The target is a DUF4367 domain-containing protein, possibly a single domain of it.

Target sequence: MGGTQFNITATLEGGSEMQYNVTHQDETFVVQTGAGTITLINNGDNSWSIVNGEISQELANTIGQAIEDHYNRNS

Starting antibody Fv, with the heavy and light chains each numbered sequentially: VH: QVQLQQSGAELARPGASVKLSCKASGYNFLFRYIQWLKQRPGQGLEWIGAINPDDGNAKFTQKFKDKATLTADKSSTTAYMQLSSLASEDSAVYYCARLASYFISGIYWGQGTTLTVSS VL: QAVVTQESALTTSPGETVTLTCRSSTGAVTTSNYANWVQEKPDHLFTGLIGGTSNRAPGVPARFSGSLIGDKAALIITGAQTEDEAIYFCALLAQVVAVFGGGTKLTVL

Folding the sequences together gives this model.
Amino acid sequence: MGGTQFNITATLEGGSEMQYNVTHQDETFVVQTGAGTITLINNGDNSWSIVNGEISQELANTIGQAIEDHYNRNS
Amino acid sequence: QVQLQQSGAELARPGASVKLSCKASGYNFLFRYIQWLKQRPGQGLEWIGAINPDDGNAKFTQKFKDKATLTADKSSTTAYMQLSSLASEDSAVYYCARLASYFISGIYWGQGTTLTVSS
Amino acid sequence: QAVVTQESALTTSPGETVTLTCRSSTGAVTTSNYANWVQEKPDHLFTGLIGGTSNRAPGVPARFSGSLIGDKAALIITGAQTEDEAIYFCALLAQVVAVFGGGTKLTVL
């Protein structure tokens, strides 16, 4: 199994908390959602881009921040 | 400001080993591969390999598979390349770099480390 | 083993448009090769110009652009300047593995 796998908790607009399984694969983050997968990449300046998946940039940023928080806690 | 700072020049004898370093700053070290390259005098660039600092997984050109070992230290945000069984053809300037893939526009190069192997 | 081929040398003049190309021995270059273009000036001064085929690196002059032309990656310098005299390398990536071309020496007279 390639990549590092972990779970994150993201607080969505409206206050709901959602858990996602995330795999850091090569230079991307593959996020398992209830509707399928999305793929994000950090642009190297802590902004986030959507490589694949139909989600809003706002949700991508929220998930991206949760990924950053995961790495900060485990550093 | 992304920076890749490499260790200083190395002088080694044939058959020895050397460990070169590449200190990264200005971004999240665990999110991007560090690439390693070789340039002999008057020659072009050769890709040696790359390491994922998050899980330590490394990939190599076949030529360098038994010559180079890549590691990364998360706490110091430093990548390392060890070169073993040194020979005169290993004399070169070695670079670490972040190449651009996907939608990435930033490309960053270390300043290079000169290795001289002499008997 | 993939081989990446570039023109060995090209000559241009200030104000002219020059195109450098990058060909792969394994087939047509596609956007999945994420072509990178890097400039080398004297004393091993490397500057990244283009990544991901066409994405200009921060601070790189707008006269530099990248694209695919036919089955090759291309670096296009629109309105070359004397300071553009340098060696230009392309690299083609496949899942992080990179193959560099031999470099193109660009002379600007």

All structures and binding effects described here were inferred by computation, not observed.

The first candidate, heavy F31N/R32S/D55N/F103L, was strongly disfavored by the calculation. In the parent sequence, heavy F31 lay against target F29, N42, W48, E68 and Y71, and heavy R32 formed a salt bridge with target E27. Heavy F103 contacted target V51, while heavy D55 only grazed the surface. The candidate could not be placed reliably on the target. Losing both an aromatic ring and a charge pair was a plausible cause, although the individual effects could not be separated.

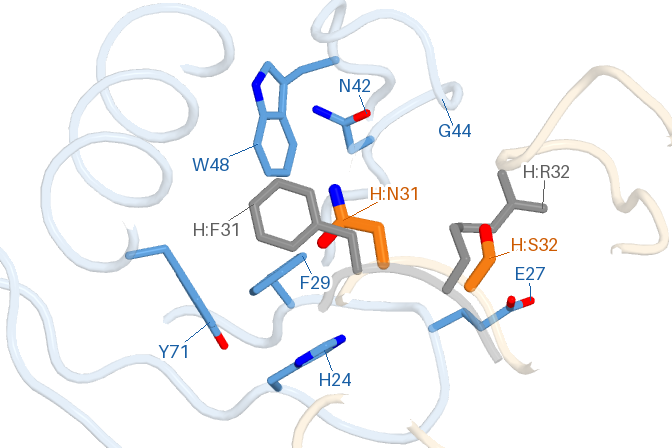
Heavy F31N/R32S, overlaid on the parent pose near target E27, F29, W48 and Y71, with old side chains gray, new ones orange and target residues blue. Here and below, any dashes link polar atoms that lie close in one sampled model; the description keeps to bonds found in a majority of the models.

Heavy Y27L/F31S/R32K/S101R was also predicted to be very damaging, and no dependable complex emerged. Lysine kept the positive charge at heavy 32, but the ring at heavy 31 was gone again. A long arginine also replaced heavy S101, which had hydrogen-bonded to target E27, and leucine replaced a tyrosine that brushed target G44. Conserving one charge was evidently insufficient amid these other changes.

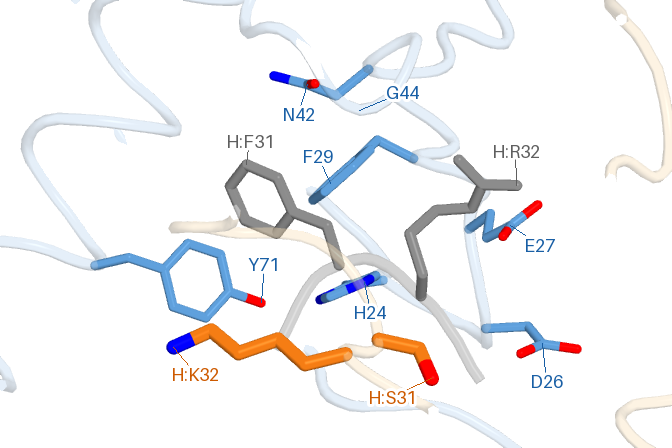
Heavy F31S/R32K near target E27, F29, N42 and Y71.

Light A57V was predicted to be harmless, though it offered no gain. Neither alanine nor valine at this CDR-L2 position made lasting contact with the target, so the added bulk had little to act on. The parent sequence was retained.

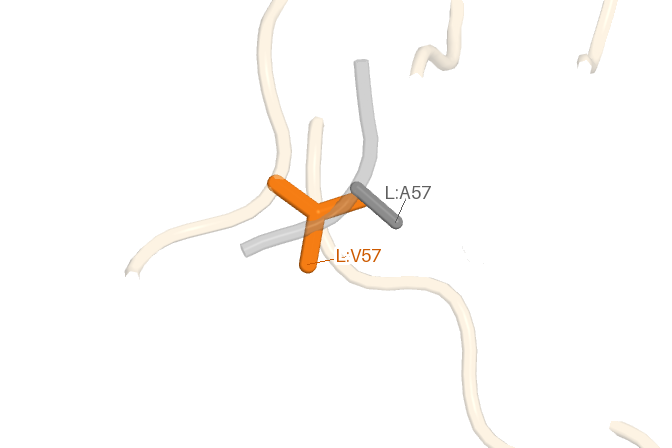
Light A57V, with no target residue close enough to draw.

The calculation heavily disfavored heavy F31W/Y33E/S101H/Y102W, leaving its binding mode unresolved. Heavy Y33 had rested against target D26 and E27, with a backbone hydrogen bond to the latter, so glutamate there may have been repelled by the two acids. The tryptophans enlarged residues that were already well engaged: heavy F31 in its cluster around target W48, and heavy Y102 against target T28, I41 and V51. Histidine replaced the serine bonded to target E27. Any of these could have contributed.

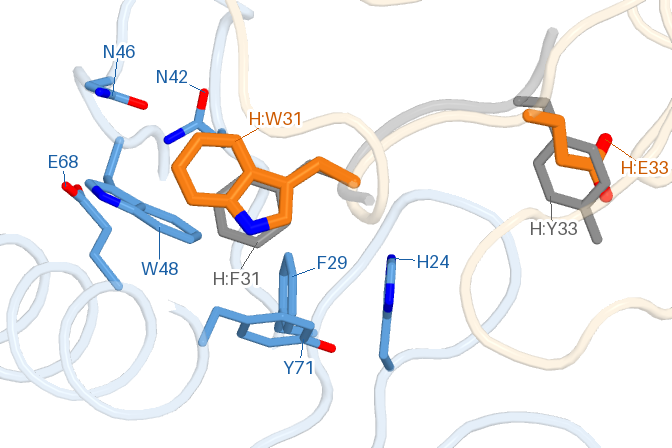
Heavy F31W/Y33E, overlaid on the parent pose near target F29, N42, W48 and Y71.

On its own, heavy F31I was expected to reduce affinity sharply. With no trustworthy pose, the contacts of the isoleucine could not be assessed. It is hydrophobic like phenylalanine, but shorter and branched close to the backbone. The site bordered by target F29, W48 and Y71 therefore seemed to require a particular reach and shape as well as a nonpolar side chain.

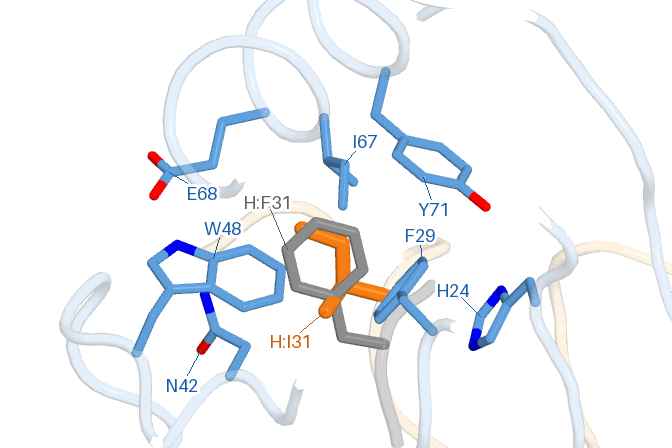
Heavy F31I among target F29, N42, W48, E68 and Y71.

Heavy Y33N was predicted to be severely harmful, and the complex became uncertain. Asparagine could in principle have kept the backbone hydrogen bond to target E27, but it lacked the broad ring that had covered target D26 and E27. This suggested that the ring itself mattered.

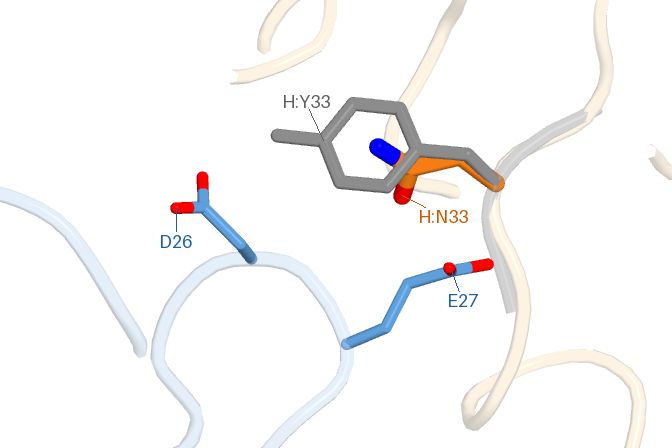
Heavy Y33N, overlaid on the parent pose beside target D26 and E27.

Heavy Y33G was likewise strongly disfavored, yielding no credible arrangement of the partners. Glycine removed the side chain that had lain against target D26 and E27, and it may also have loosened CDR-H1. Both small replacements thus pointed to a need for a substantial side chain here.

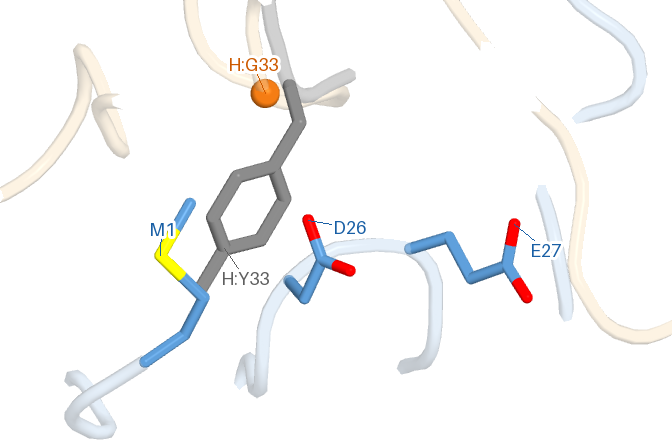
Heavy Y33G near target M1, D26 and E27.

Heavy D54A/S101D/F103R/I104T was expected to reduce affinity, and the antibody shifted on the target. Heavy D54 had hydrogen-bonded to target T4, H24 and Y71, whereas alanine merely touched Y71. The new heavy D101 bonded to the backbone of target D26 and E27, but brought its negative charge close to that of E27. Heavy R103 and T104 made only glancing contacts, giving up the packing against target V51 and I41, respectively. The new hydrogen bonds apparently did not repay these combined costs.

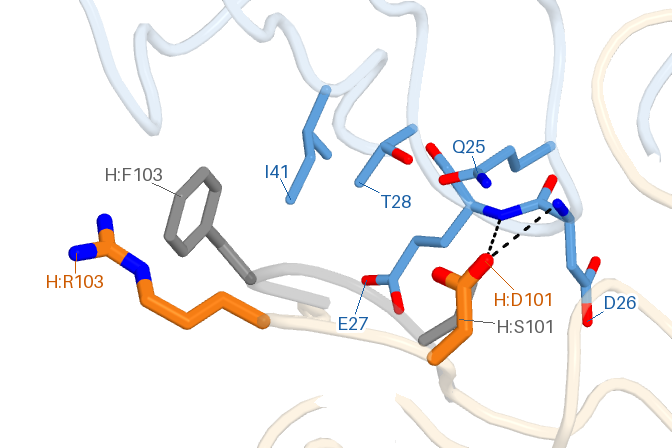
Heavy S101D/F103R near target D26, E27, T28 and I41, with the old binder overlaid on the new pose.

Heavy Y33F was predicted to be advantageous and became the parent sequence. Phenylalanine kept both the packing against target D26 and E27 and the backbone hydrogen bond to E27. Together with the asparagine and glycine results, this implied that the ring was useful and the hydroxyl dispensable. The unchanged contacts did not explain why removing the hydroxyl helped.

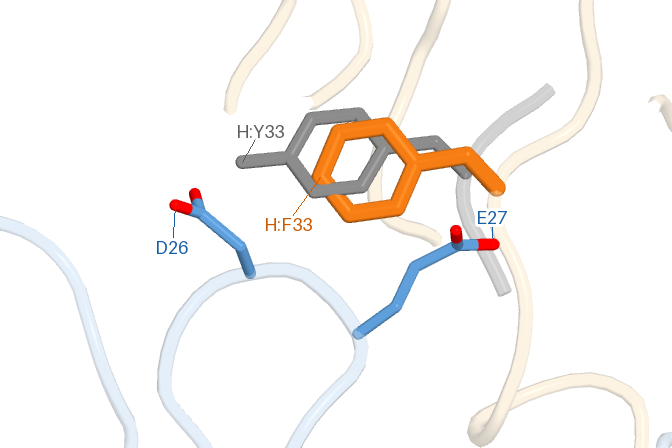
Heavy Y33F beside target D26 and E27.

In this new background, heavy Y102L was predicted to be tolerated, without enough benefit to be adopted. Leucine lost the contact with target T28 but still met I41 and V51. These two nonpolar strand residues seemed about equally content with an aliphatic or an aromatic partner, in contrast to the site around heavy F31.

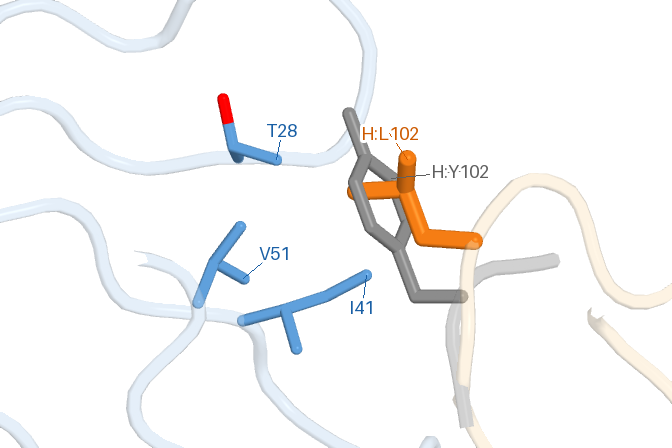
Heavy Y102L near target T28, I41 and V51.

A large loss of affinity was expected for heavy R32I/D54S/R98T/F103Y, which could not be positioned with confidence. The mutations removed the salt bridge from heavy R32 to target E27 and shortened heavy D54, which had bonded to target H24 and Y71. They also replaced heavy R98, then only skimming target N43 and G44, and added a hydroxyl to heavy F103, which lay along target S49, I50 and V51. The recurring loss of R32 was suggestive, but was still entangled with other changes.

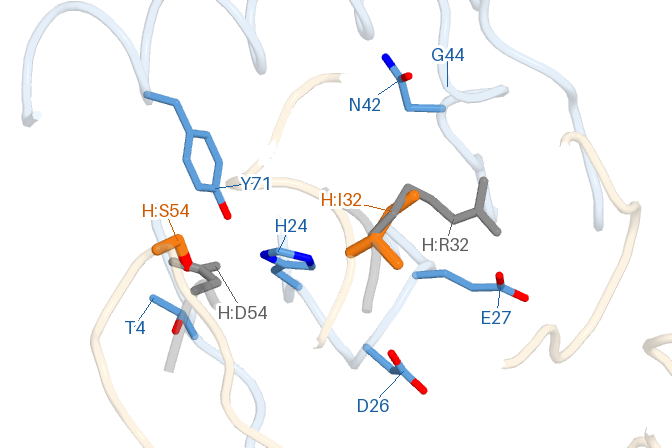
Heavy R32I/D54S near target H24, E27, N42 and Y71.

The single mutation heavy R32Y was predicted to be highly damaging. Tyrosine offered bulk and a hydrogen-bonding group, but no positive charge to pair with target E27, and no convincing pose was found. This showed that replacing the arginine alone could undo the modelled complex.

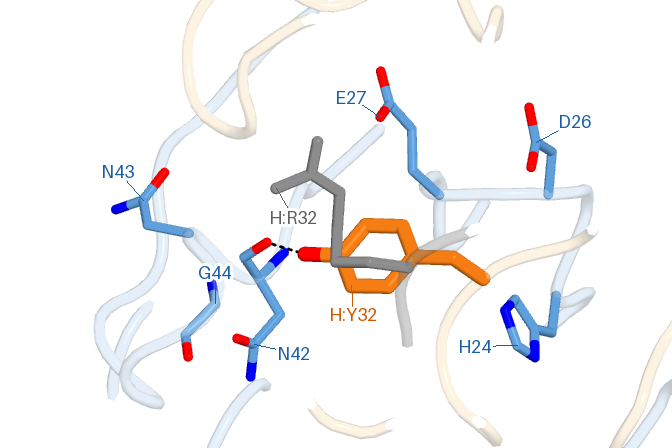
Heavy R32Y near target E27, N42, N43 and G44.

Heavy S101T/F103Q/I104R/S105G was favored by the calculation and was carried forward, with Y33F, as the parent sequence. Several of the mutated positions actually lost contacts. Heavy T101 only brushed target E27 and I41, giving up the serine's hydrogen bond, and heavy Q103 no longer held the target strand from S49 to V51. Heavy R104 kept contact with target N43 but not I41, while heavy G105 came lightly against N43.

The gains appeared mainly elsewhere. Heavy R32 acquired a hydrogen bond to the backbone of target N43, and light V96 settled against target E27, although heavy Y102 lost target T28. The altered CDR-H3 may have let neighboring residues seat better, but no single mutation could be credited.

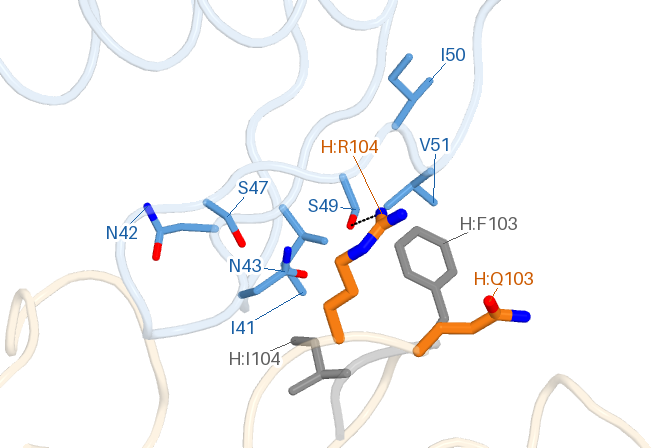
Heavy F103Q/I104R near target I41, N43, S49 and V51.

Heavy K59R was predicted to be neutral, and the parent sequence kept its lysine. Both side chains formed a salt bridge with target D26, suggesting that either long, positively charged residue could serve this acid.

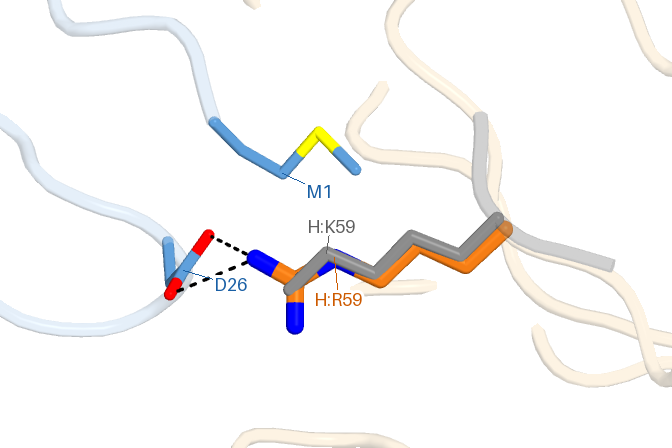
Heavy K59R near target M1 and D26.

Heavy L30Q/F31M/D54N/R98E was predicted to be harmful. Heavy Q30 still touched target Y71, and heavy M31 retained the partners of the phenylalanine while adding target I67, perhaps because methionine is long and flexible. Heavy N54 bonded to target T4 and H24 but lost Y71. Heavy R98 had by now been hydrogen-bonding to the backbone of target G44, whereas glutamate made no persistent contact.

Elsewhere, heavy K59 lost its salt bridge with target D26, and heavy R32 and light V96 lost their packing against target E27. New contacts with target G44, D45 and N72 apparently did not compensate. A well-filled site at heavy 31 was therefore no guarantee of a good overall prediction.

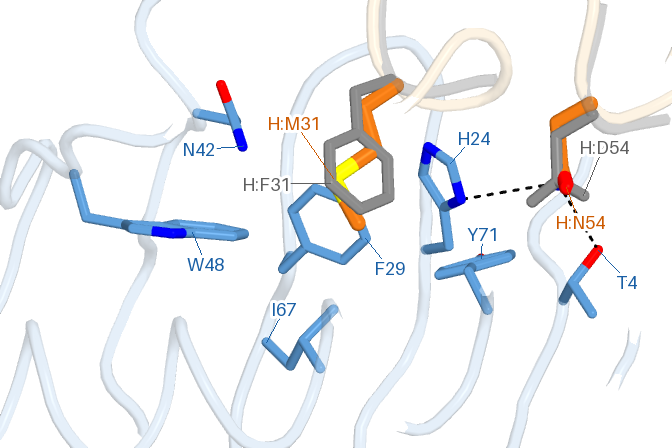
Heavy F31M/D54N near target T4, H24, F29, W48 and Y71.

Heavy R32T was expected to reduce affinity greatly. Arginine had paired with target E27 while also hydrogen-bonding to the backbone of target N42 and N43. The short, neutral threonine scarcely reached E27. Heavy R98 also lost its hold on target G44, and light V96 left target E27, although heavy Y102 regained target T28. The arginine thus appeared to link two parts of the target and to support the contacts around it.

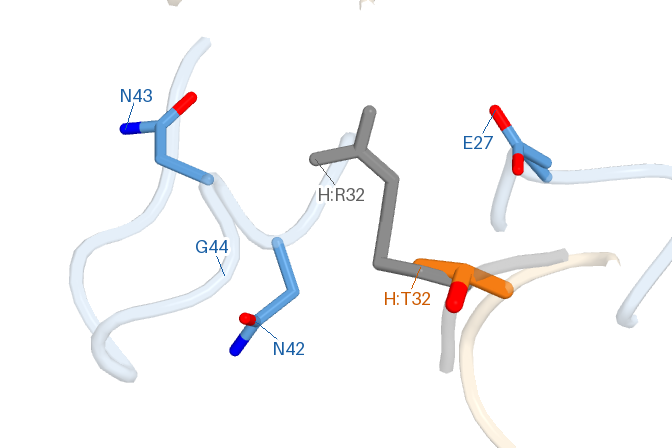
Heavy R32T near target E27, N42, N43 and G44.

The calculation disfavored heavy Y27G/D54K/D55H/R98I, and the pose moved. Heavy K54 touched target Y71 but made neither of the aspartate's hydrogen bonds to target H24 and Y71. Heavy G27 and I98 gave up firm contact with target G44, while heavy H55 remained peripheral. Heavy V2 reached target G44 and D45, and heavy Y102 met target E27, but Y102 lost target V51 and heavy R104 lost target N43. The penalty probably reflected several weakened attachments together.

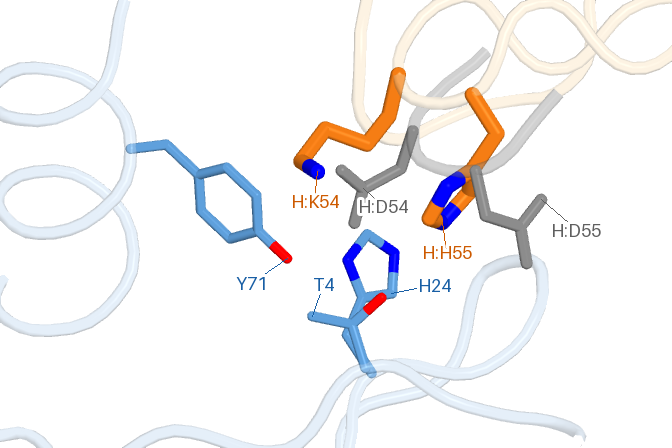
Heavy D54K/D55H near target T4, H24 and Y71.

The best design overall carried heavy Y33F/S101T/F103Q/I104R/S105G and an unchanged light chain. It was predicted to be far better than the starting antibody, with moderate confidence in the modelled interface.

Its sequence was: VH: QVQLQQSGAELARPGASVKLSCKASGYNFLFRFIQWLKQRPGQGLEWIGAINPDDGNAKFTQKFKDKATLTADKSSTTAYMQLSSLASEDSAVYYCARLATYQRGGIYWGQGTTLTVSS VL: QAVVTQESALTTSPGETVTLTCRSSTGAVTTSNYANWVQEKPDHLFTGLIGGTSNRAPGVPARFSGSLIGDKAALIITGAQTEDEAIYFCALLAQVVAVFGGGTKLTVL

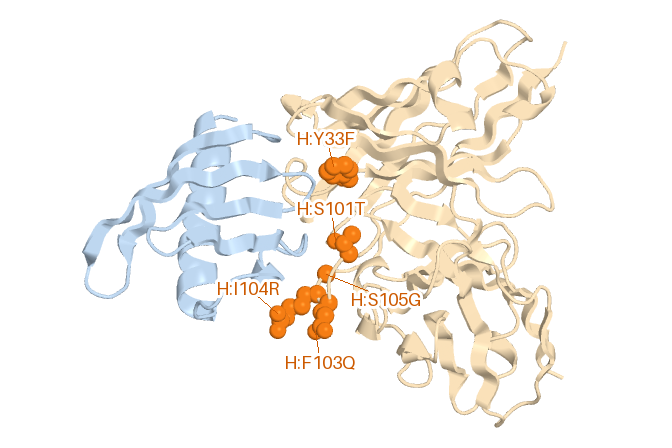
The whole final complex, with the target pale blue, the binder pale orange and side chains that differ from the start shown as orange spheres.

For this target, the predictions favored an interface anchored by three adjacent CDR-H1 residues. Heavy 31 did best as phenylalanine, set against target F29, W48 and Y71. Heavy 32 called for arginine, which paired with target E27 and reached the backbone of N42 and N43. Heavy 33 called for an aromatic ring over target D26 and E27, with phenylalanine preferred to tyrosine.

Around this core, the favored design kept aspartate at heavy 54 for target H24 and Y71, and arginine at heavy 98 for target G44, although neither was mutated alone. Heavy 59 accepted lysine or arginine opposite target D26, and heavy 102 accepted tyrosine or leucine against target I41 and V51. The CDR-H3 mutations at heavy 101 and 103 to 105 were supported only as a set. The predictions argued most clearly against isoleucine at heavy 31, neutral replacements at heavy 32 and small residues at heavy 33. More tentatively, they disfavored adding negative charge beside target D26 and E27.